# Side-chain swaps in an antibody against a Gp138 domain

The surface this antibody covers is a patch of short strands and neighboring loops, with leucines, alanines and glycines at its center and charged residues and a tyrosine around them. It belongs to the phage protein Gp138 N-terminal domain-containing protein of Chitiniphilus eburneus, and the sequence may represent just one domain.

Target: MIGYDNRLIDAMLSGVLAALDGASNPAKVAIYPAPRPADGVPNAAPLVTVPLARPAGTVATGKLTLAPSADGLVLVEGDPAWCRICDGNDRLLLVADVAPQSAPGNAEIILNAERLYAGGAVRIVSGEIAPHG

Starting antibody Fv: VH: DVQLQESGPSLVKPSQTLSLTCSVTGDSVTSDAWSWIRKFPGNRLEYMGYVAYDGTTYYNPSLKSRISITRDTSKNQYYLDLNSVTTEDTATYYCANALLYYWGQGTLVTVSA VL: DIVLTQSPATLSVTPGNSVSLSCRASQSIDDILHWYQQKSHESPRLLIKYASELESGIPSRFSGSGSGTDFTLSINSVETEDFGMYFCQQAHKHPKTFGGGTKLEIK

Backbone model:
Amino acid sequence: MIGYDNRLIDAMLSGVLAALDGASNPAKVAIYPAPRPADGVPNAAPLVTVPLARPAGTVATGKLTLAPSADGLVLVEGDPAWCRICDGNDRLLLVADVAPQSAPGNAEIILNAERLYAGGAVRIVSGEIAPHG
Amino acid sequence: DVQLQESGPSLVKPSQTLSLTCSVTGDSVTSDAWSWIRKFPGNRLEYMGYVAYDGTTYYNPSLKSRISITRDTSKNQYYLDLNSVTTEDTATYYCANALLYYWGQGTLVTVSA
Amino acid sequence: DIVLTQSPATLSVTPGNSVSLSCRASQSIDDILHWYQQKSHESPRLLIKYASELESGIPSRFSGSGSGTDFTLSINSVETEDFGMYFCQQAHKHPKTFGGGTKLEIK
């Protein structure tokens, strides 16, 4: 039986969503190249930071689907590999994997490009967070 | 709704500095990255550069030594300075966000003795 | 710099007919290609983002396709308000560059 587990998962993800929306500024996704540090603390500036809408996403059927509010302006050239998903005060809530749409694997955040170039535009094609996987 | 409005002189003499202002309304100048683009006679468009939301700048290498883009957060404006102009700098100048989704109306600047 | 080559330079069409405009990039730009319309005495107007994503408020007779190096803007059943210049623009890497434009004019 699976339905009860989804209701619990949705309740937990609704808490994540509320935390993302808890600051006065929008939440954001900061995208970084490999390697992902074990402690989630980046060694350099992100390649790009993509703002989320308010609400930052929607929760249904055991997953949180993120809602970007704008495209990203890439500031640093590189190959995206992971991200920090932060509230509007830059407080870390989640660390997730990033991959291009051409090779998505199991990444939570999917971009429309493989390599990001400074000055270029990038779009989050999809962003889905689930507690198991 | 975001609106962009260019202002500045329509005529500049060779060797002088072309200075333009873009006034931003409907959004904060710190919430996006802001750019200048120009359109030459003959419909050729050139991306000149931007100032990003963290204050860093990018300038097209063709203009690197002559161009400066700055912003003033208290006035909600950003600026173009293009030094040492020649008649080849005659163009319509547009302000826009750095991704080019929102454009100003454009202002024609003629460089002539 | 990434060169965008638009063809044809001028396209004459009778209202009601359909047209396609071409943009070719000198190297792959993934799908990061935008299309703009510019009418006389106006600023450029964004029509399509990322090769195929129709911008809000743009009529559905406009559509775009392509990836890599070859891109197409299509206008199904051209209307009189569609005449003007059309530019493609890559937003893949510095410097952002534009095509030379296609003038759409009444036949």

Every structure and binding outcome here is computed, not measured. Numbering runs sequentially along each chain, without a standard antibody scheme. Antibody residues are marked heavy or light. Each trial alters the parent sequence, meaning the best design up to that point, and is compared with it.

## Trial 1: light D30E and light H92I

Light D30, in CDR-L1, grazes target A113 and E114. Light H92, in CDR-L3, rests against target Y117. With D30E and H92I, would you expect a stronger or weaker binder?

Result: Stronger, by prediction. Both swaps enter the parent sequence.

Light I92 keeps the Y117 contact, while light E30 brings its negative charge near target E114. Since that pairing looks unfavorable, a nonpolar isoleucine against the aromatic ring is the more plausible benefit, but the two effects are not separated.

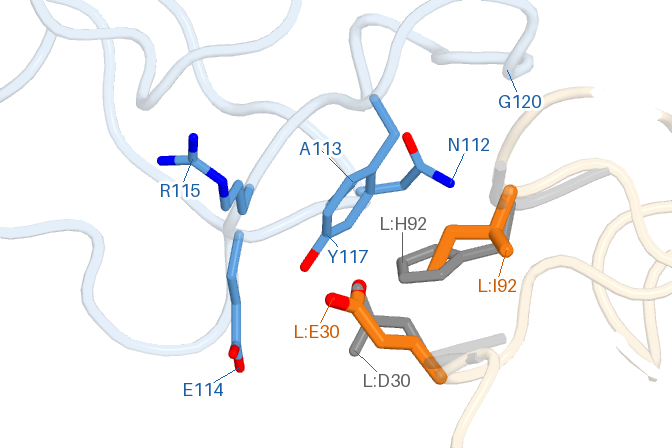
Light H92I and D30E near target A113, E114 and Y117, with old side chains gray, new ones orange and target residues blue. The close-ups each come from a single predicted structure, whose polar contacts are dashed; the description keeps to bonds found in a majority of the models.

## Trial 2: heavy Y53G

Heavy Y53, in CDR-H2, hydrogen-bonds to the backbone of target L73 and leans on L75. Is the Y53G variant predicted to bind more strongly or more weakly than the parent sequence?

Result: Much more weakly, so the swap is dropped.

The variant has no reliable modelled placement on the target. The missing contacts need not be the cause: glycine also frees the backbone and may loosen the loop.

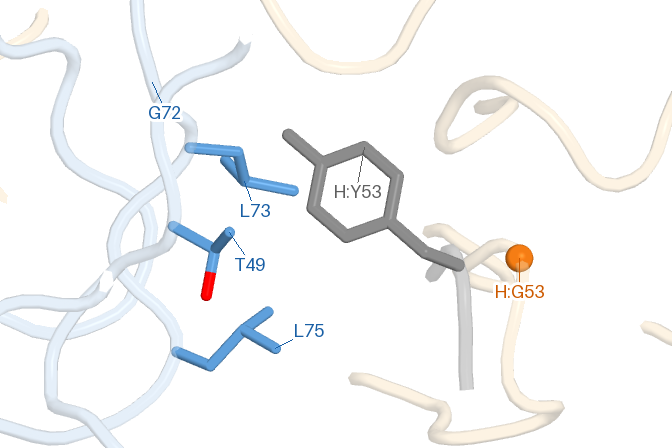
Heavy Y53G beside target G72, L73 and L75.

## Trial 3: light Y50L and light I92N

Light Y50, in CDR-L2, hydrogen-bonds to target D71 and lies against D71, A121 and R123. Light I92 contacts target Y117. Is the predicted effect of Y50L with I92N on affinity positive, negative or null?

Result: Strongly negative. Neither swap is kept.

The binding arrangement becomes uncertain. Leucine cannot supply tyrosine's hydrogen bond, and asparagine puts a polar amide where a hydrocarbon met Y117. Either could be responsible.

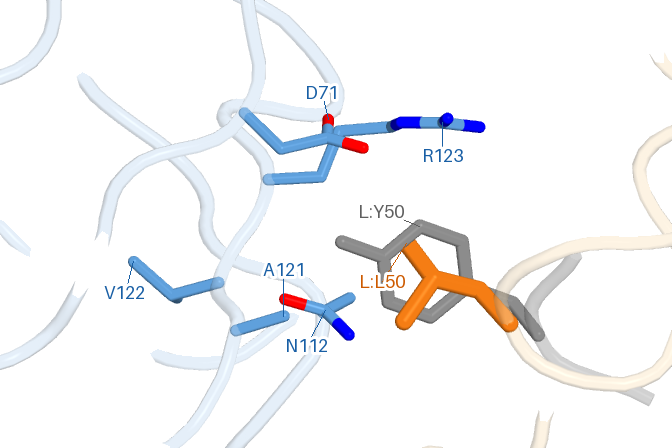
Light Y50L near target D71, N112, A121 and R123.

## Trial 4: heavy A52D

Heavy A52, in CDR-H2, makes only glancing contact with target L75. How would you expect A52D to fare against the target, compared with the parent sequence?

Result: It fares far worse in the prediction and is set aside.

Heavy D52 grazes L75 just as alanine does, so the contacts do not explain the loss. A charge may be costly beside this leucine, or the larger side chain may disturb its own loop.

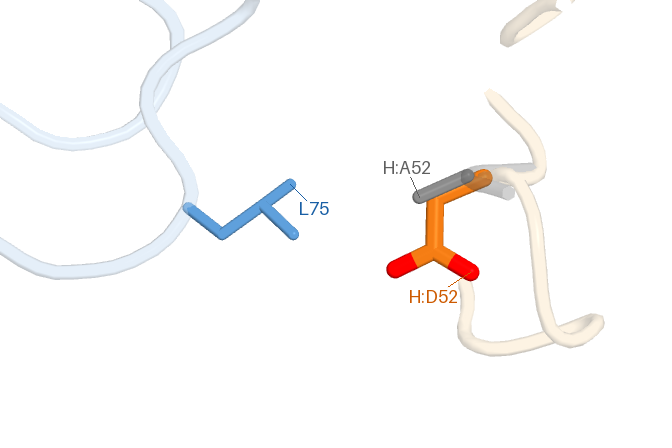
Heavy A52D next to target L75.

## Trial 5: heavy Y53S

Heavy Y53, which meets the target's L73 backbone and L75, now becomes serine. Estimate whether Y53S improves, impairs or maintains binding.

Result: It likely maintains predicted binding. The parent sequence keeps its tyrosine.

Heavy S53 forms no lasting target contact, and a like-charge approach between light K49 and target R123 disappears. The tyrosine's contacts therefore seem dispensable here, which suggests that the trouble with Y53G comes from glycine itself.

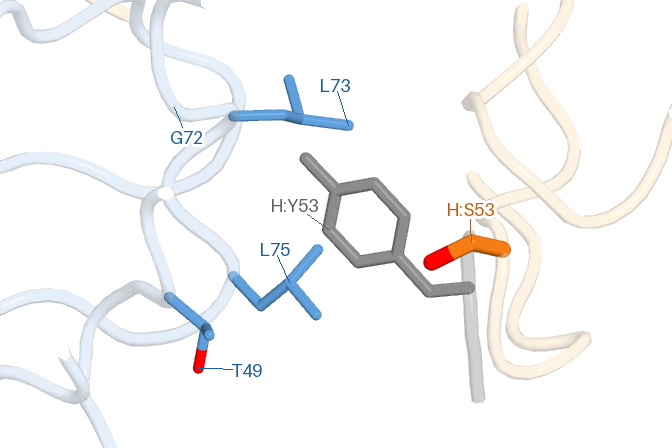
Heavy Y53S beside target G72, L73 and L75.

## Trial 6: light E53D and light A91M

Light E53, in CDR-L2, forms a salt bridge with target R123. Light A91, in CDR-L3, shares a backbone-to-backbone hydrogen bond with target A121. Would E53D with A91M give a stronger or weaker predicted binder?

Result: Weaker. The parent sequence stands.

Both interactions survive, and light M91 adds contact with A121, so the contacts offer no clear explanation. The shorter aspartate may strain the bridge, or methionine may crowd a spot where the backbones lie close.

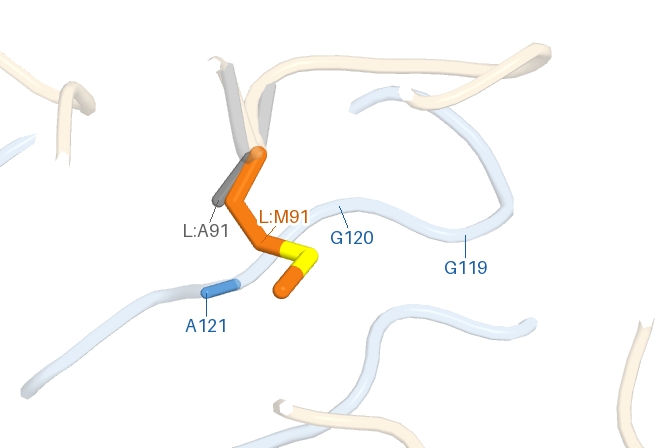
Light A91M near target G119, G120 and A121.

## Trial 7: heavy D54Y and light E30M

Heavy D54, in CDR-H2, brushes target L75, and light E30 sits near the like charge of target E114. Is the D54Y and E30M variant expected to be a stronger or weaker binder than the parent sequence?

Result: Weaker, and both swaps are discarded.

Heavy Y54 just reaches target D90, light M30 settles against A113, and heavy Y50 gains contact with L75. However, light K49 loses its salt bridge to target D71. That may contribute, though neither swap can be singled out. Removing an apparent repulsion does not guarantee a gain.

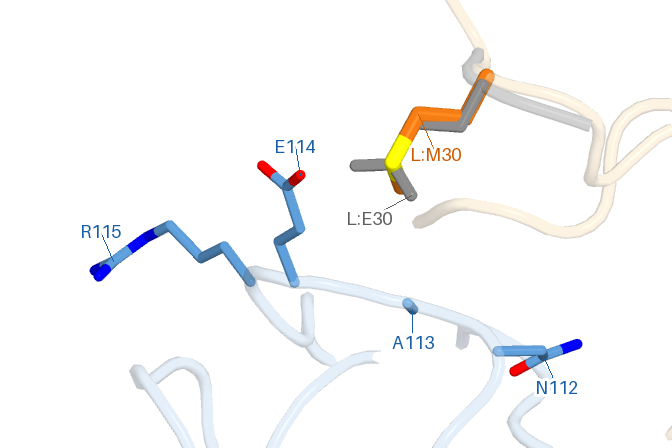
Light E30M beside target N112, A113, E114 and R115.

## Trial 8: heavy Y53S and light I92S

Heavy Y53 contacts target L73 and L75, while light I92 lies against target Y117. Is the computed effect of Y53S with I92S on affinity positive, negative or null?

Result: Strongly negative. Neither is carried forward.

No dependable arrangement of the complex emerges. Because Y53S alone is roughly neutral, suspicion falls on I92S or on the combination. A small polar serine probably covers Y117 poorly, a reading that also fits trial 3.

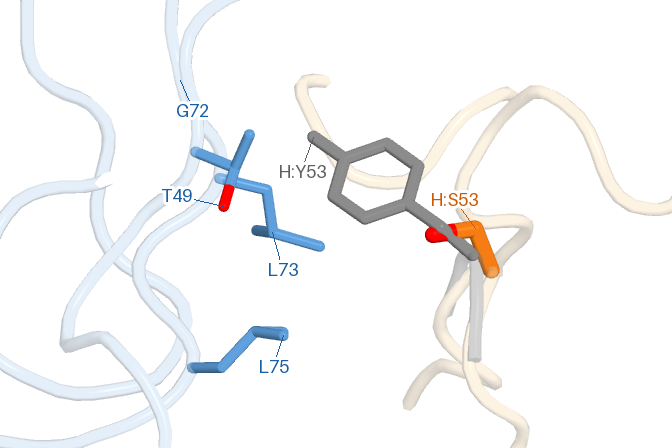
Heavy Y53S near target T49, L73 and L75.

## Trial 9: light K96L

Light K96, in CDR-L3, donates a hydrogen bond to the backbone of target G119. How is K96L predicted to fare relative to the parent sequence?

Result: It fares far better and joins the parent sequence.

Light L96 only skims G119, while heavy Y50 gains contact with that glycine. Burying a lysine near the largely nonpolar center probably costs more in lost hydration than its hydrogen bond repays. Leucine would avoid that cost.

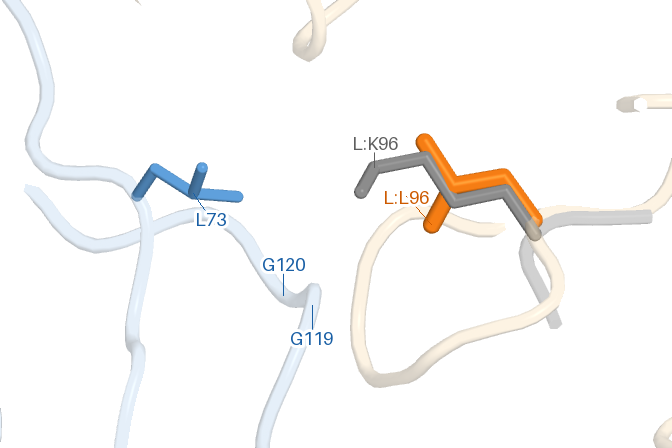
Light K96L near target L73, G119 and G120.

## Trial 10: light E30S and light K93L

Light E30 now lightly touches the target loop from N112 to R115. Light K93, in CDR-L3, lies along target Y117. Estimate whether E30S with K93L improves, impairs or maintains binding.

Result: It likely impairs binding severely, by prediction. The parent sequence is unchanged.

The antibody cannot be placed with confidence. Lysine's long, flexible chain may suit the aromatic ring better than branched leucine does, but E30S could share the blame.

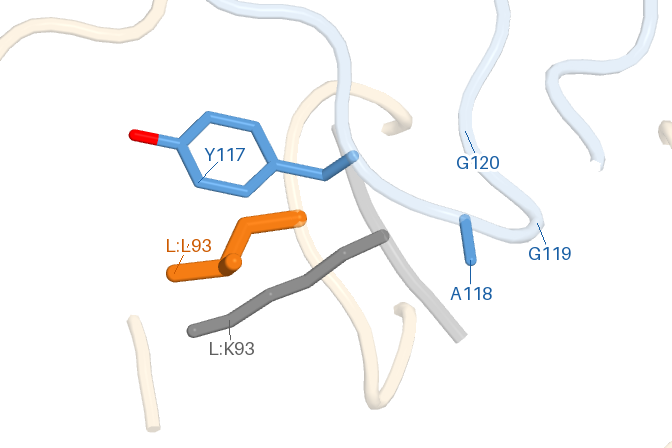
Light K93L beside target Y117, A118 and G119.

## Trial 11: heavy L99G and light E30M

Heavy L99, in CDR-H3, nestles among target D71, L73 and A121. Light E30 skirts target N112 to R115. With L99G and E30M, would you predict a stronger or weaker binder?

Result: Far weaker, so both are left behind.

The modelled binding position is unreliable. Glycine would leave a gap at the center, making L99G a natural suspect, although E30M also features in the setback of trial 7.

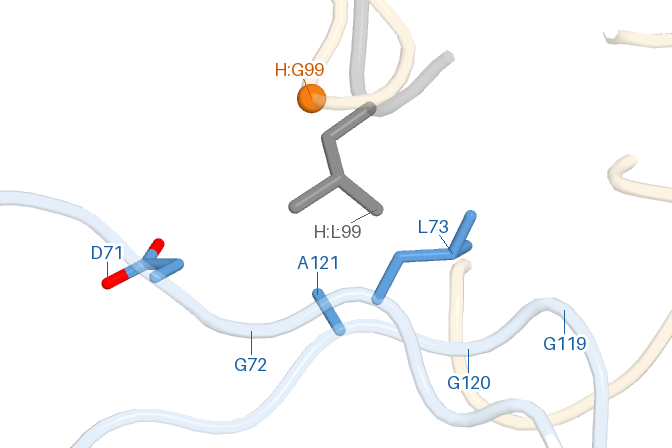
Heavy L99G, with the variant overlaid on the parent's pose, near target D71, L73 and A121.

## Trial 12: heavy L99G and heavy Y101A

Heavy L99 contacts target D71, L73 and A121, and its CDR-H3 neighbor, heavy Y101, both touches and hydrogen-bonds to D71. Is the L99G and Y101A variant a stronger or weaker predicted binder than the parent sequence?

Result: Far weaker. Neither swap is retained.

Again no trustworthy complex appears. The pair removes nonpolar bulk and a partner for D71, which plausibly undermines the loop's grip, though each swap's share is unknown.

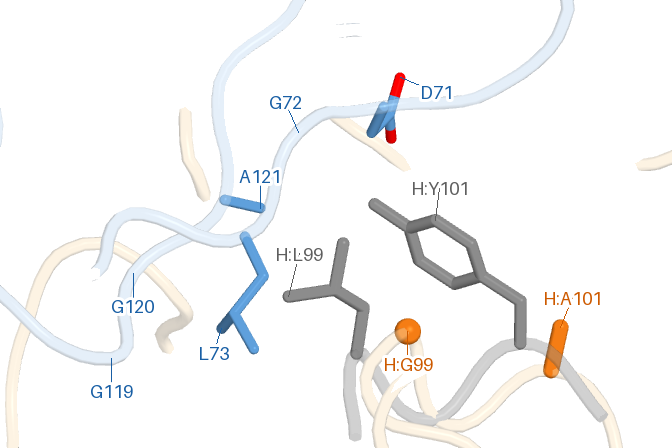
Heavy L99G and Y101A near target D71, L73 and A121.

## Trial 13: heavy L99F and light I32N

Heavy L99 occupies the space by target D71, L73 and A121. Light I32, in CDR-L1, grazes target N112, A113 and A121. Is the expected effect of L99F with I32N on affinity positive, negative or null?

Result: Strongly negative. The parent sequence stays.

The prediction settles on no convincing fit. Phenylalanine may be too bulky where glycine seems too small, or asparagine may remove useful nonpolar surface. Position 99 is not changed alone in any of these variants, so a size preference remains an inference.

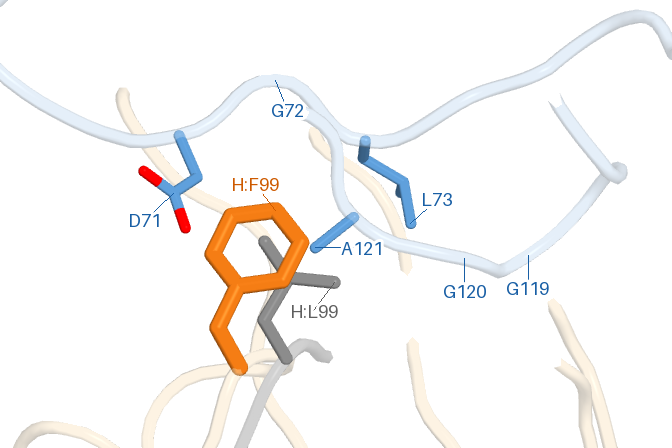
Heavy L99F among target D71, L73 and A121.

## Trial 14: heavy D54L and light E30T

Heavy D54 has marginal contact with target L75, as light E30 does with target N112 to R115. How would you expect D54L with E30T to fare beside the parent sequence?

Result: It fares about equally in the prediction and is not adopted.

Neither new side chain holds on to the target. Light Y50 gains contact with target A121, heavy Y50 loses G119, and the bridge from light K49 to D71 disappears. Both positions seem peripheral, and this bridge's loss is evidently tolerable, which weakens it as an explanation for trial 7.

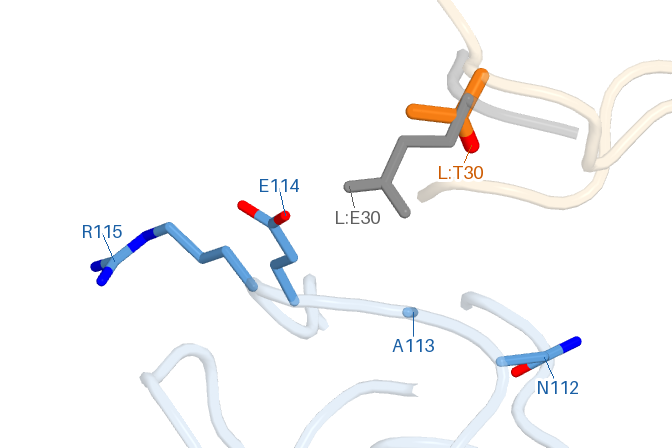
Light E30T beside target N112, A113, E114 and R115.

## Trial 15: heavy Y58L and light D31L

Heavy Y58, in CDR-H2, has no consistent target contact. Light D31, in CDR-L1, brushes target N112. Estimate whether Y58L with D31L improves, impairs or maintains binding.

Result: It likely improves predicted binding. Both swaps are kept.

Heavy L58 meets target A118, and light L31 rests against N112. Light E30 now contacts A113 and E114 and hydrogen-bonds to the R115 backbone. Meanwhile, light K49 loses its D71 bridge, and light H94 stops pressing against A118 and G119. A closer fit at the edges probably outweighs these losses, but neither leucine can take the credit alone.

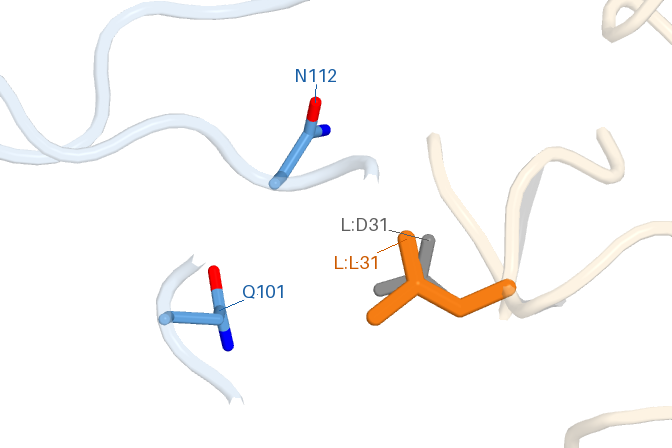
Light D31L near target Q101 and N112.

## The resulting design

The best design overall carries heavy Y58L and light D30E, D31L, H92I and K96L. Its modelled interface is confident, and it is predicted to bind far better than the starting antibody.

Final antibody Fv: VH: DVQLQESGPSLVKPSQTLSLTCSVTGDSVTSDAWSWIRKFPGNRLEYMGYVAYDGTTLYNPSLKSRISITRDTSKNQYYLDLNSVTTEDTATYYCANALLYYWGQGTLVTVSA VL: DIVLTQSPATLSVTPGNSVSLSCRASQSIELILHWYQQKSHESPRLLIKYASELESGIPSRFSGSGSGTDFTLSINSVETEDFGMYFCQQAIKHPLTFGGGTKLEIK

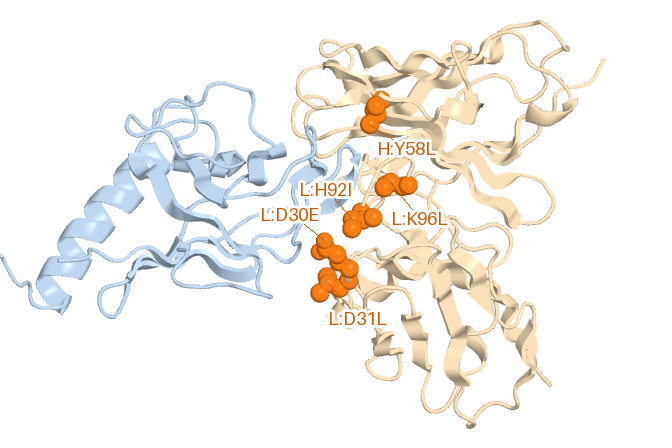
The whole final complex, with the target pale blue, the binder pale orange and side chains that differ from the start shown as orange spheres.

## What this target wants from a binder

At the center, the predictions favor uncharged side chains around target L73, G119 and A121, supplied by heavy Y50, A98 and L99. Leucine in place of lysine at light 96 is the clearest single gain.

The polar anchors are retained throughout, although none is tested alone. Light Y50 and heavy Y101 hydrogen-bond to target D71, light E53 pairs with R123, and light A91 and H94 bond backbone to backbone with A121 and A118.

At the edges, the favored design covers target Y117 with light I92 and K93, and sets leucines at heavy 58 and light 31 against A118 and N112. Serine at heavy 53 is tolerated, as is the pairing of leucine at heavy 54 with threonine at light 30.

The predictions argue against aspartate at heavy 52 and glycine at heavy 53. On the weaker evidence of paired swaps, they also discourage small polar residues at light 92, shrinking or enlarging heavy L99, and removing the tyrosines that hold target D71.